# Fitting a helical minibinder to a charged phosphatase surface

How does a small protein hold on to a surface where acids, bases and aromatic rings lie side by side? Charged groups are already comfortable in water, so a binder that covers them has to offer well-placed partners in exchange. The rings call for something different, a nonpolar surface to rest against.

We meet this problem on a protein-tyrosine-phosphatase from Erysipelotrichaceae, with a minibinder of 77 residues. Every structure and binding effect here is computed by a model that predicts and assesses interfaces, and none is measured.

Here is the target: MKKNICFVCHGNICRSPMAEYVFKEMVKKAGLDGYTIVSRATSSEEIGNDMHPGTKRILKAKEIPFARHQATRLMASDVQVYDYFVCMDDANVKNTKRMLNLQDNRVFKLLDITPLKRSIADPWYTGDYETTYTDVNIGCKALLQKLKEEKNTEI

And here is the starting binder: MSNAEQYIETLKKYKALLVILKGLKYQAEENTSLSPEERQELISAVPELKLIGDEMDFEMDDLAVMIEEEAARENGQ

The predicted pose of the binder on its target:
């Protein structure tokens, strides 16, 4: 069974679209298809805006293709569309659970599926897109492994 | 326009002001006449403004449901 993945951050211009495009490239290079991979915001602040220039710079530097982005806020109906809501920090998790009326394991922090067990800092505040990319890359590798294991256990 | 719709418009205005205040952090860091103390004060306020903005978004979500329910009742009359 294939999974529909929604990455979530506050504004949907830095962390979550970075994760979206990093993960899309990983899935493609792994020869996997049929996954739907998107990103959304918890906040209305950036609706309609493209990725931050810093996000684009790091994706270009890592040779990860991306398209024009339009920041989009989570909607209550998204609970019926996506299987996992993969957040960046604890505020994202809290707000996503509230927005979707979810209290289950479908909402989680990306790095919580790794030994790191922590949040991914917002580069809008830190200015450090390289560290954010490193964290996103580590988390996305773990997510890919999780999905591969789930596919192998389904008949 | 209903009272709920008027309140949503008021909340949107306050939310727009909060977004502008957050943007001043960026301007304060790059190209401003603000003192170092004024810059730090703006930067330190941003987490609080995010929390206020999130609660305003949730309140607007709740009001939008009320507006839809009122519209459904009017169409049933």
């Amino acid at each position: 069974m294939k999974k529909n993945i929604c990455f979530v951050c506050h504004g949907n211009i830095c962390r979550s679209p970075m994760a979206e495009y990093v993960f899309k490239e990983m899935v493609k290079k792994a020869g996997l298809d049929g996954y739907t991979i998107v990103s959304r915001a918890t906040s209305s602040e950036e609706i309609g805006n493209d990725m931050h220039p810093g996000t684009k710079r790091i994706l270009k530097a890592k040779e990860i293709p991306f398209a024009r982005h339009q920041a989009t806020r989570l909607m209550a109906s998204d609970v019926q569309v996506y299987d996992y809501f993969v957040c960046m920090d604890d505020a994202n998790v809290k707000n996503t659970k509230r927005m979707l009326n979810l209290q289950d394991n479908r909402v989680f922090k990306l790095l919580d599926i790794t030994p790191l067990k922590r949040s991914i800092a917002d580069p809008w505040y830190t200015g450090d897109y390289e560290t954010t990319y490193t964290d996103v890359n580590i988390g996305c590798k773990a997510l890919l492994q999780k999905l591969k294991e789930e596919k192998n256990t389904e008949i | 326009m209903s009272n709920a719709e008027q309140y949503i418009e008021t909340l949107k205005k306050y939310k727009a002001l909060l977004v502008i205040l957050k943007g001043l952090k960026y301007q304060a860091e790059e190209n401003t006449s603000l003192s170092p103390e004024e810059r730090q004060e703006l930067i330190s306020a941003v987490p609080e403004l995010k929390l206020i903005g999130d609660e305003m978004d949730f309140e607007m979500d709740d009001l939008a449901v009320m507006i839809e329910e009122e519209a459904a009742r009017e169409n049933g009359q």

From the binder's first helix, K15, V19 and K22 gather around the target's E45, while K25 meets the target's W124. On the second helix, V46 and K50 touch the target's Y125, and D54 hydrogen-bonds to the target's H10 and N95. Further along, E55, D57, F58 and D61 face a region that includes the target's S44, R73 and R98.

Each round makes one or more substitutions in the running best. Residues belong to the binder unless I assign them to the target.

## Round 1: L18A

We begin on the first helix with L18A, trimming a leucine that has no lasting contact with the target. Predicted affinity increases greatly, and this variant becomes the running best.

The alanine has no lasting contact either, but the binder shifts position. Y14 now meets the target's S44 and hydrogen-bonds to the backbone of its E45, while E29 hydrogen-bonds to the target's H52. K15 and V19 leave the target's E45, and K22 loses its salt bridge there. The smaller side chain probably acts indirectly, letting the helices settle differently.

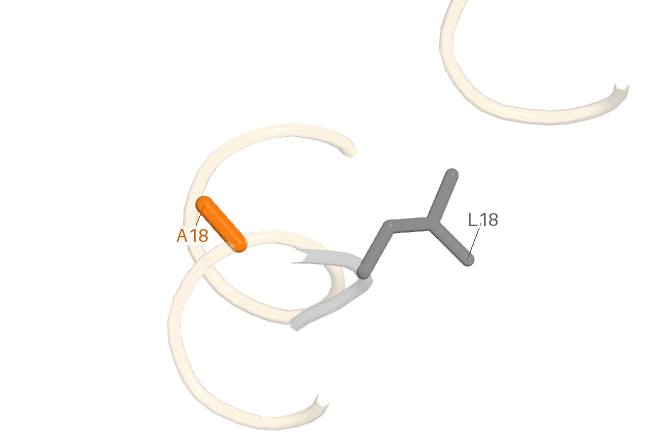
L18A, with the old binder laid onto the new pose; close-ups show old side chains in gray, new ones in orange and target residues in blue, though none is near enough here. The close-ups each come from a single predicted structure, whose polar contacts are dashed; the discussion ignores those that don't recur across predictions.

## Round 2: K25Y

K25Y puts an aromatic ring in place of the lysine lying against the target's W124. The variant ranks far worse and is set aside.

The model cannot place it reliably. Pairing one ring with another may sound attractive, but this spot may need the lysine's flexibility, or its positive charge near the target's acids.

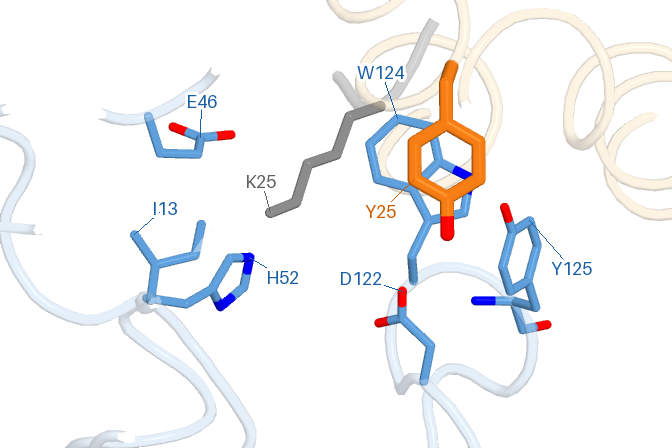
K25Y laid onto the earlier design's pose, with target residues including E46, H52, W124 and Y125.

## Round 3: D57E and D61T

On the second helix, D57 hydrogen-bonds to the target's S44, and both D57 and D61 form salt bridges with its R73. D57E lengthens one acid, and D61T removes the other. By the model, the result is far less likely to bind, so the running best stands.

No dependable arrangement emerges. Losing a charge beside the arginine could be costly, though this round cannot separate the two substitutions.

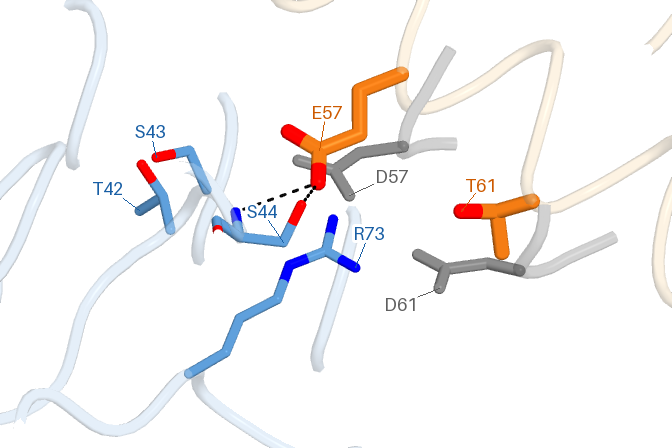
D57E and D61T beside the target's T42, S43, S44 and R73.

## Round 4: K50Y

K50 rests against the target's H10 and pairs with its E45. With K50Y, predicted affinity is about the same, and we keep the lysine.

The tyrosine gives up the salt bridge but touches both H10 and Y125 of the target. Plausibly, the added ring contact makes up for the lost charge pair.

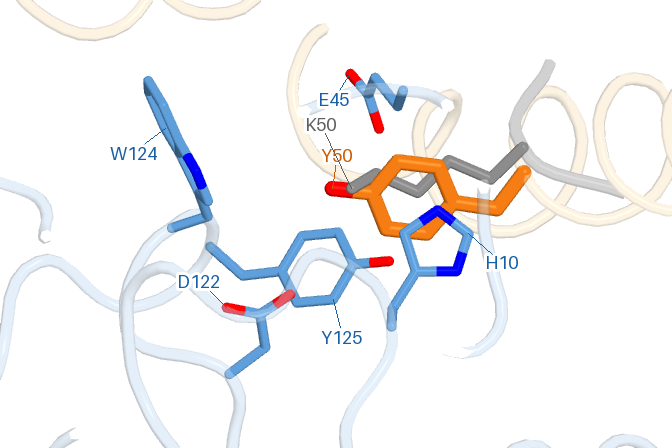
K50Y among the target's H10, E45, D122, W124 and Y125.

## Round 5: L24F and D57Q

L24F enlarges a first-helix residue that only grazes the target's W124, while D57Q neutralizes the acid facing the target's S44 and R73. This is a far poorer predicted binder, and neither substitution stays.

The phenylalanine finds no steady partner. The glutamine keeps the hydrogen bonds to the target's S44 but cannot form the salt bridge. Meanwhile Y14 loses its contacts, and K50 switches from the target's E45 to its D122. Hydrogen bonding alone may be insufficient at position 57, although L24F could share the blame.

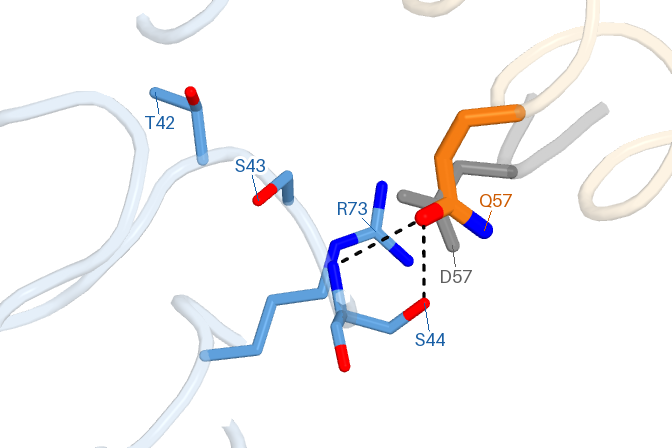
D57Q with the target's T42, S43, S44 and R73.

## Round 6: V46A

V46A shrinks a second-helix valine that sits against the target's W124 and Y125. The ranking hardly moves, and the running best keeps its valine.

Alanine still reaches the target's W124, and K50 now leans on both rings. That neighbor seems to cover for the missing bulk.

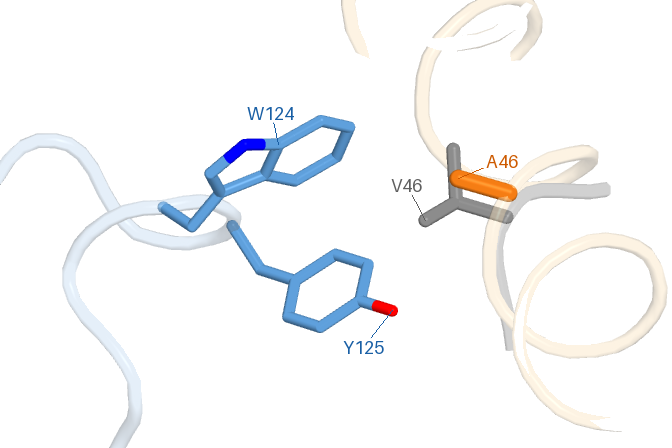
V46A next to the target's W124 and Y125.

## Round 7: D57A

D57A, on its own, removes the carboxylate that engages the target's S44 and R73. Predicted affinity decreases sharply, and we discard the variant.

The model finds no convincing way to dock it. A methyl side chain offers neither hydrogen bonds nor charge, so we can infer that these polar interactions help anchor the binder.

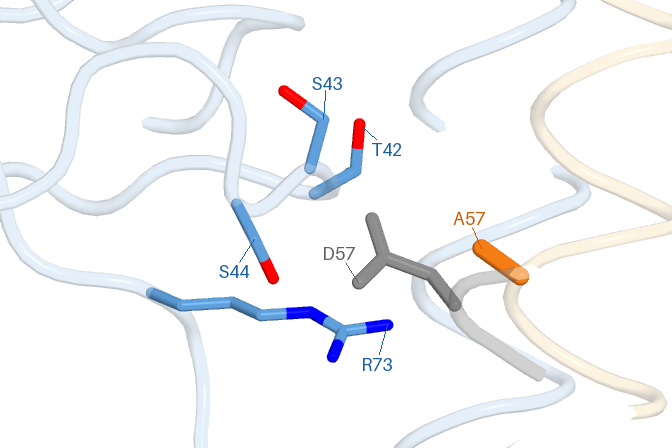
D57A facing the target's T42, S43, S44 and R73.

## Round 8: K50Q and F58H

K50Q takes the charge from the lysine at the target's H10 and E45. Alongside it, F58H puts a smaller, more polar ring where phenylalanine covers the target's N95, R98 and M99. The pair ranks far worse and goes no further.

The binder's placement becomes uncertain. Disturbing two parts of the interface together may be too much, but we cannot apportion the loss.

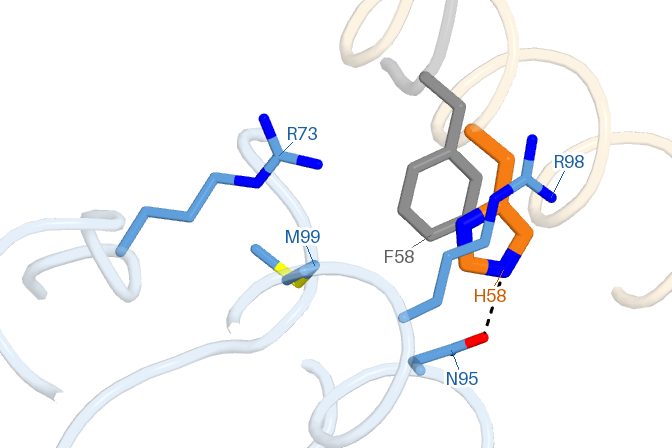
F58H with the target's R73, N95, R98 and M99.

## Round 9: L21Q and F58I

On the first helix, L21 lies against the target's E45, and L21Q makes it polar. F58I swaps the ring at the target's N95, R98 and M99 for a branched chain. The model judges binding much less likely, leaving the running best unchanged.

There is no trustworthy complex to inspect. Either substitution could spoil a close nonpolar fit.

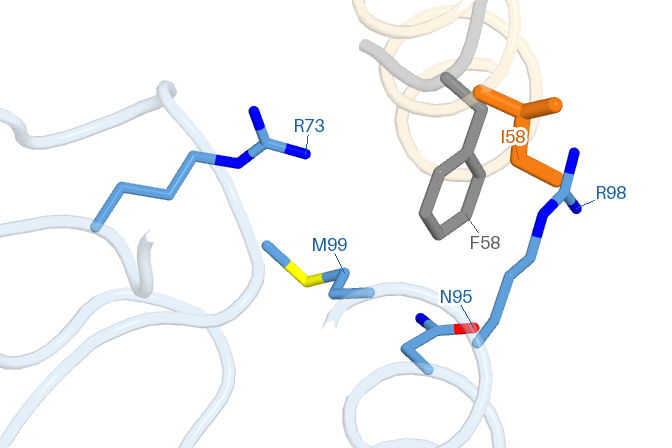
F58I laid onto the earlier design's pose, near the target's R73, N95, R98 and M99.

## Round 10: L24V and D61V

L24V shortens the leucine that brushes the target's W124, and D61V replaces an acid paired with the target's R73. We get a much poorer predicted binder, which we drop.

V24 makes no steady contact, and V61 only skims the arginine. The binder shifts, bringing K50 against the target's Y125 but losing the Y14 contacts and the bond from E29 to the target's H52. The missing salt bridge is a reasonable suspect, though it is not tested alone.

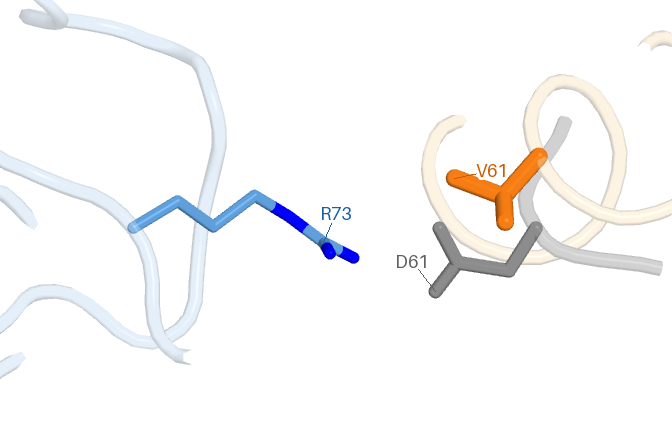
D61V beside the target's R73.

## Round 11: E55Q and D61S

E55 and D61 form salt bridges with the target's R98 and R73, respectively. E55Q and D61S keep both positions polar but remove their charges. Predicted affinity decreases steeply, so both acids stay.

The model no longer settles on a binding position. Each variant lacking D61 has fared badly, which suggests that its charge matters, but each has also carried a second substitution.

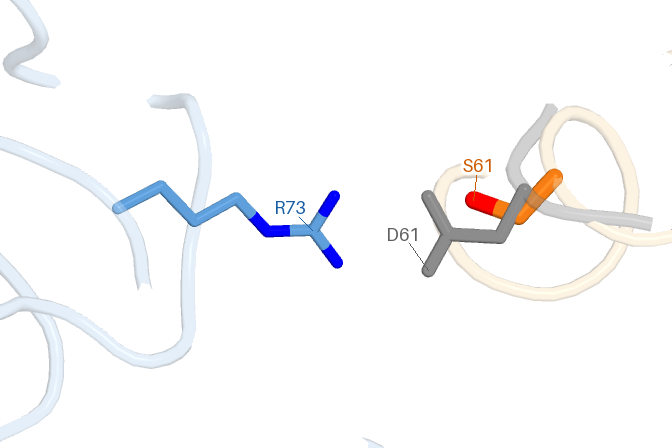
D61S beside the target's R73.

## Round 12: F58T

F58T puts a small polar residue in place of the ring spanning the target's N95, R98 and M99. It ranks about level with the running best, which retains phenylalanine.

Threonine touches only the target's R98. However, D61 gains a salt bridge to that arginine, and E29 comes against the target's W124, perhaps in compensation. The ring thus appears dispensable, and its loss alone is unlikely to explain rounds 8 and 9.

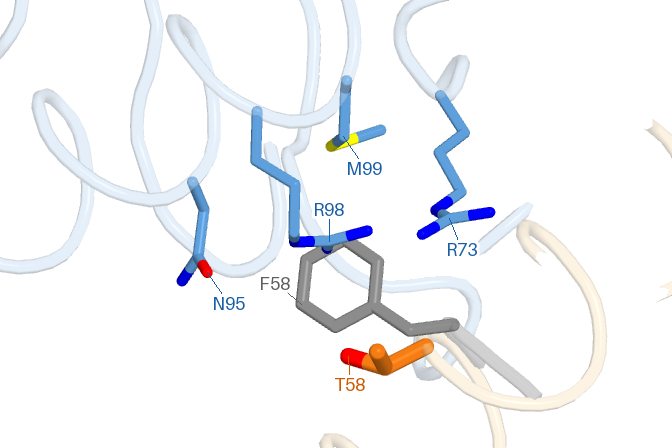
F58T with the target's R73, N95, R98 and M99.

## Round 13: E55R and D57E

E55R reverses the charge paired with the target's R98, and D57E extends the acid at the target's S44 and R73. Predicted affinity increases, and both substitutions enter the running best.

R55 has no stable partner on the target, but D62 takes over the salt bridge to the target's R98. E57 preserves the aspartate's interactions and also reaches the target's S43. That extra reach may be the benefit, though the pair leaves credit uncertain. It also makes D61T the likelier culprit in round 3.

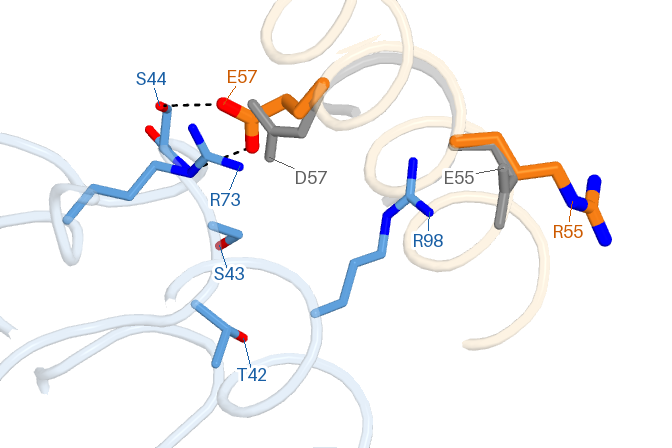
D57E and E55R with the target's T42, S43, S44, R73 and R98.

## Round 14: D54S and F58I

D54S shortens and neutralizes the residue that hydrogen-bonds to the target's H10, while F58I replaces the ring over the target's N95, R98 and M99. This variant is far less likely to bind, by the model, and is not kept.

Its docking is too uncertain to interpret. The histidine bond may matter, or isoleucine may fit poorly where threonine is tolerated.

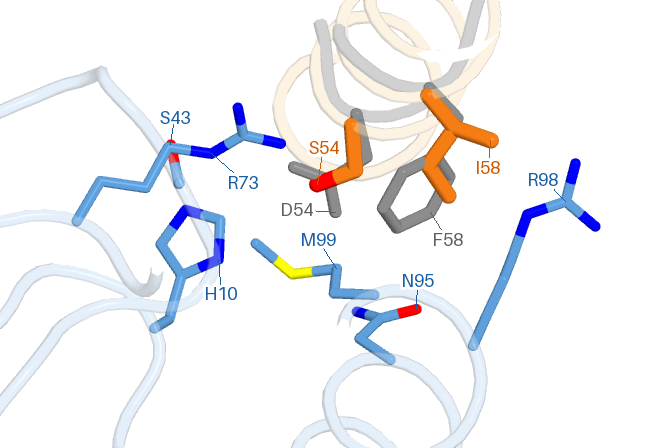
F58I and D54S among target residues including H10, N95, R98 and M99.

## Round 15: P47R and R55E

P47R replaces a second-helix proline touching the target's Y125, and R55E returns an arginine without steady contacts to the original glutamate. The result is a better predicted binder, and we carry both forward.

R47 still meets the target's Y125, although V46 lets go of it, and E55 regains its salt bridge with the target's R98. K25 and K50 now both press against the target's E45. The restored charge pair could help, as could a more regular helix without proline.

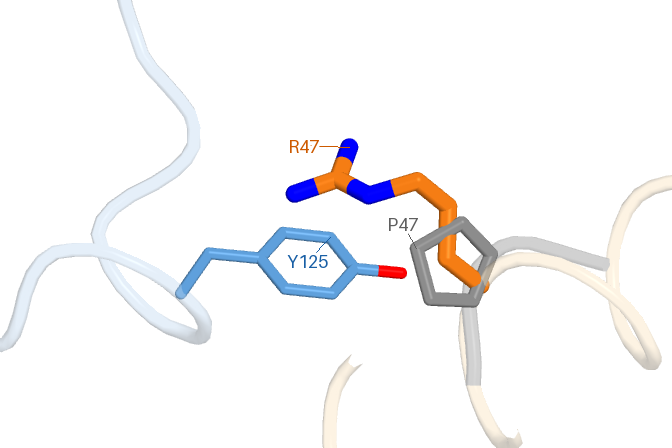
P47R next to the target's Y125.

## Round 16: L21R

L21R brings a positive charge to the position where leucine lies against the target's E45. The design ranks much worse, so leucine stays.

The arginine does form a salt bridge with the target's E45, plus a hydrogen bond to its Y125. But K25 and K50 no longer nestle against that glutamate, and K50 loses its salt bridge. The newcomer seems to displace existing partners, so an attractive contact can still be a net loss.

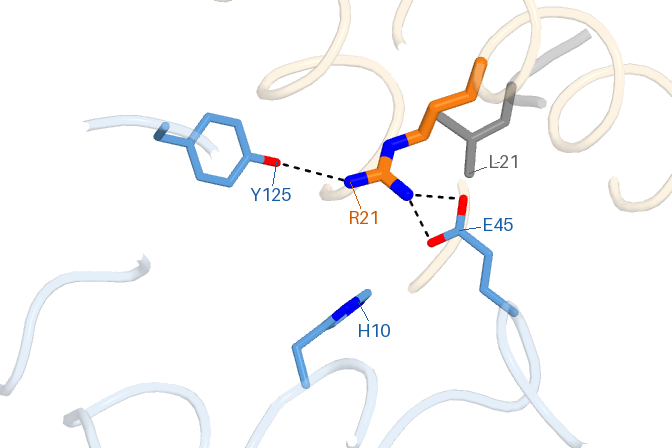
L21R with the target's H10, E45 and Y125.

## Round 17: L21R and A72R

Here L21R, again at the target's E45, comes with A72R, at a second-helix position that has no regular target contact. Predicted affinity decreases greatly, and the running best holds.

R21 makes the same polar contacts as before, and the two lysines suffer the same losses. R72 finds no steady partner, so it apparently does little to offset the change at position 21.

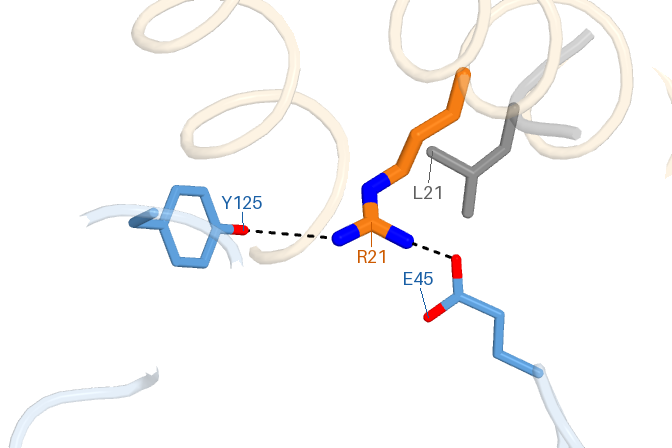
L21R with the target's E45 and Y125.

## Round 18: E57D

E57D shortens the acid that engages the target's S43, S44 and R73, restoring the starting residue. It gives a far poorer predicted binder, and glutamate remains.

The model cannot position this variant with any assurance. Since the charge is unchanged, reach is the likely issue. Aspartate serves in earlier designs, so the preferred length seems to depend on the surrounding sequence.

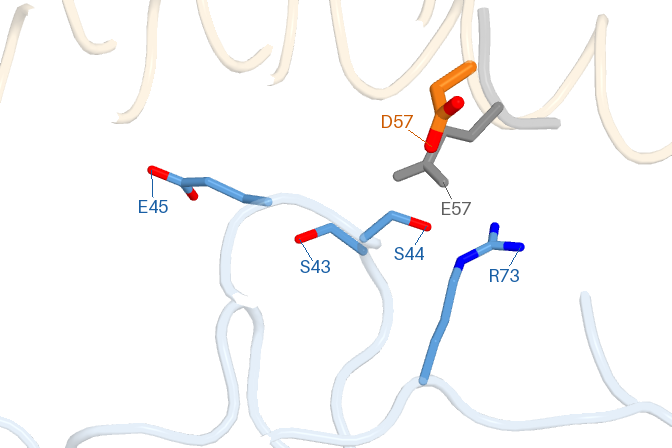
E57D laid onto the earlier design's pose, with the target's S43, S44, E45 and R73.

## What this target wants from a binder

The best design overall comes from round 15. It carries L18A, P47R and D57E, with position 55 back at glutamate. It ranks far better than the start, and its interface is predicted with confidence.

Its sequence is: MSNAEQYIETLKKYKALAVILKGLKYQAEENTSLSPEERQELISAVRELKLIGDEMEFEMDDLAVMIEEEAARENGQ

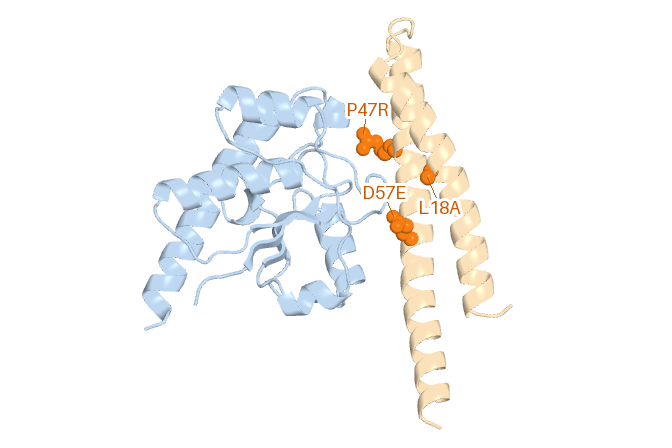
The final complex, with the target in pale blue, the binder in pale orange and side chains that differ from the start as orange spheres.

The predictions favor, most clearly, an acid at position 57 that hydrogen-bonds to the target's S44 and pairs with its R73. In the final setting, that acid is glutamate. They also lean toward keeping D61 at the target's R73 and D54 at its H10, although this evidence comes from paired substitutions. The target's R98 can take its acidic partner from E55 or from another nearby position.

Around the target's E45, the favored arrangement is leucine at 21, lysines at 25 and 50, and Y14 bonding to the target's backbone. A small residue at 18 appears to support this from outside the interface. The target's W124 and Y125 are covered by K25, A28, E29, I43, V46 and R47, with E29 also bonding to the target's H52. There is some latitude, since alanine at 46, tyrosine at 50 and threonine at 58 each leave predicted affinity about level when tried.

The predictions disfavor a neutral residue at 57, a tyrosine at 25 and an arginine at 21. Before adding a charge against this target, check whether the residue opposite already has partners that it might displace.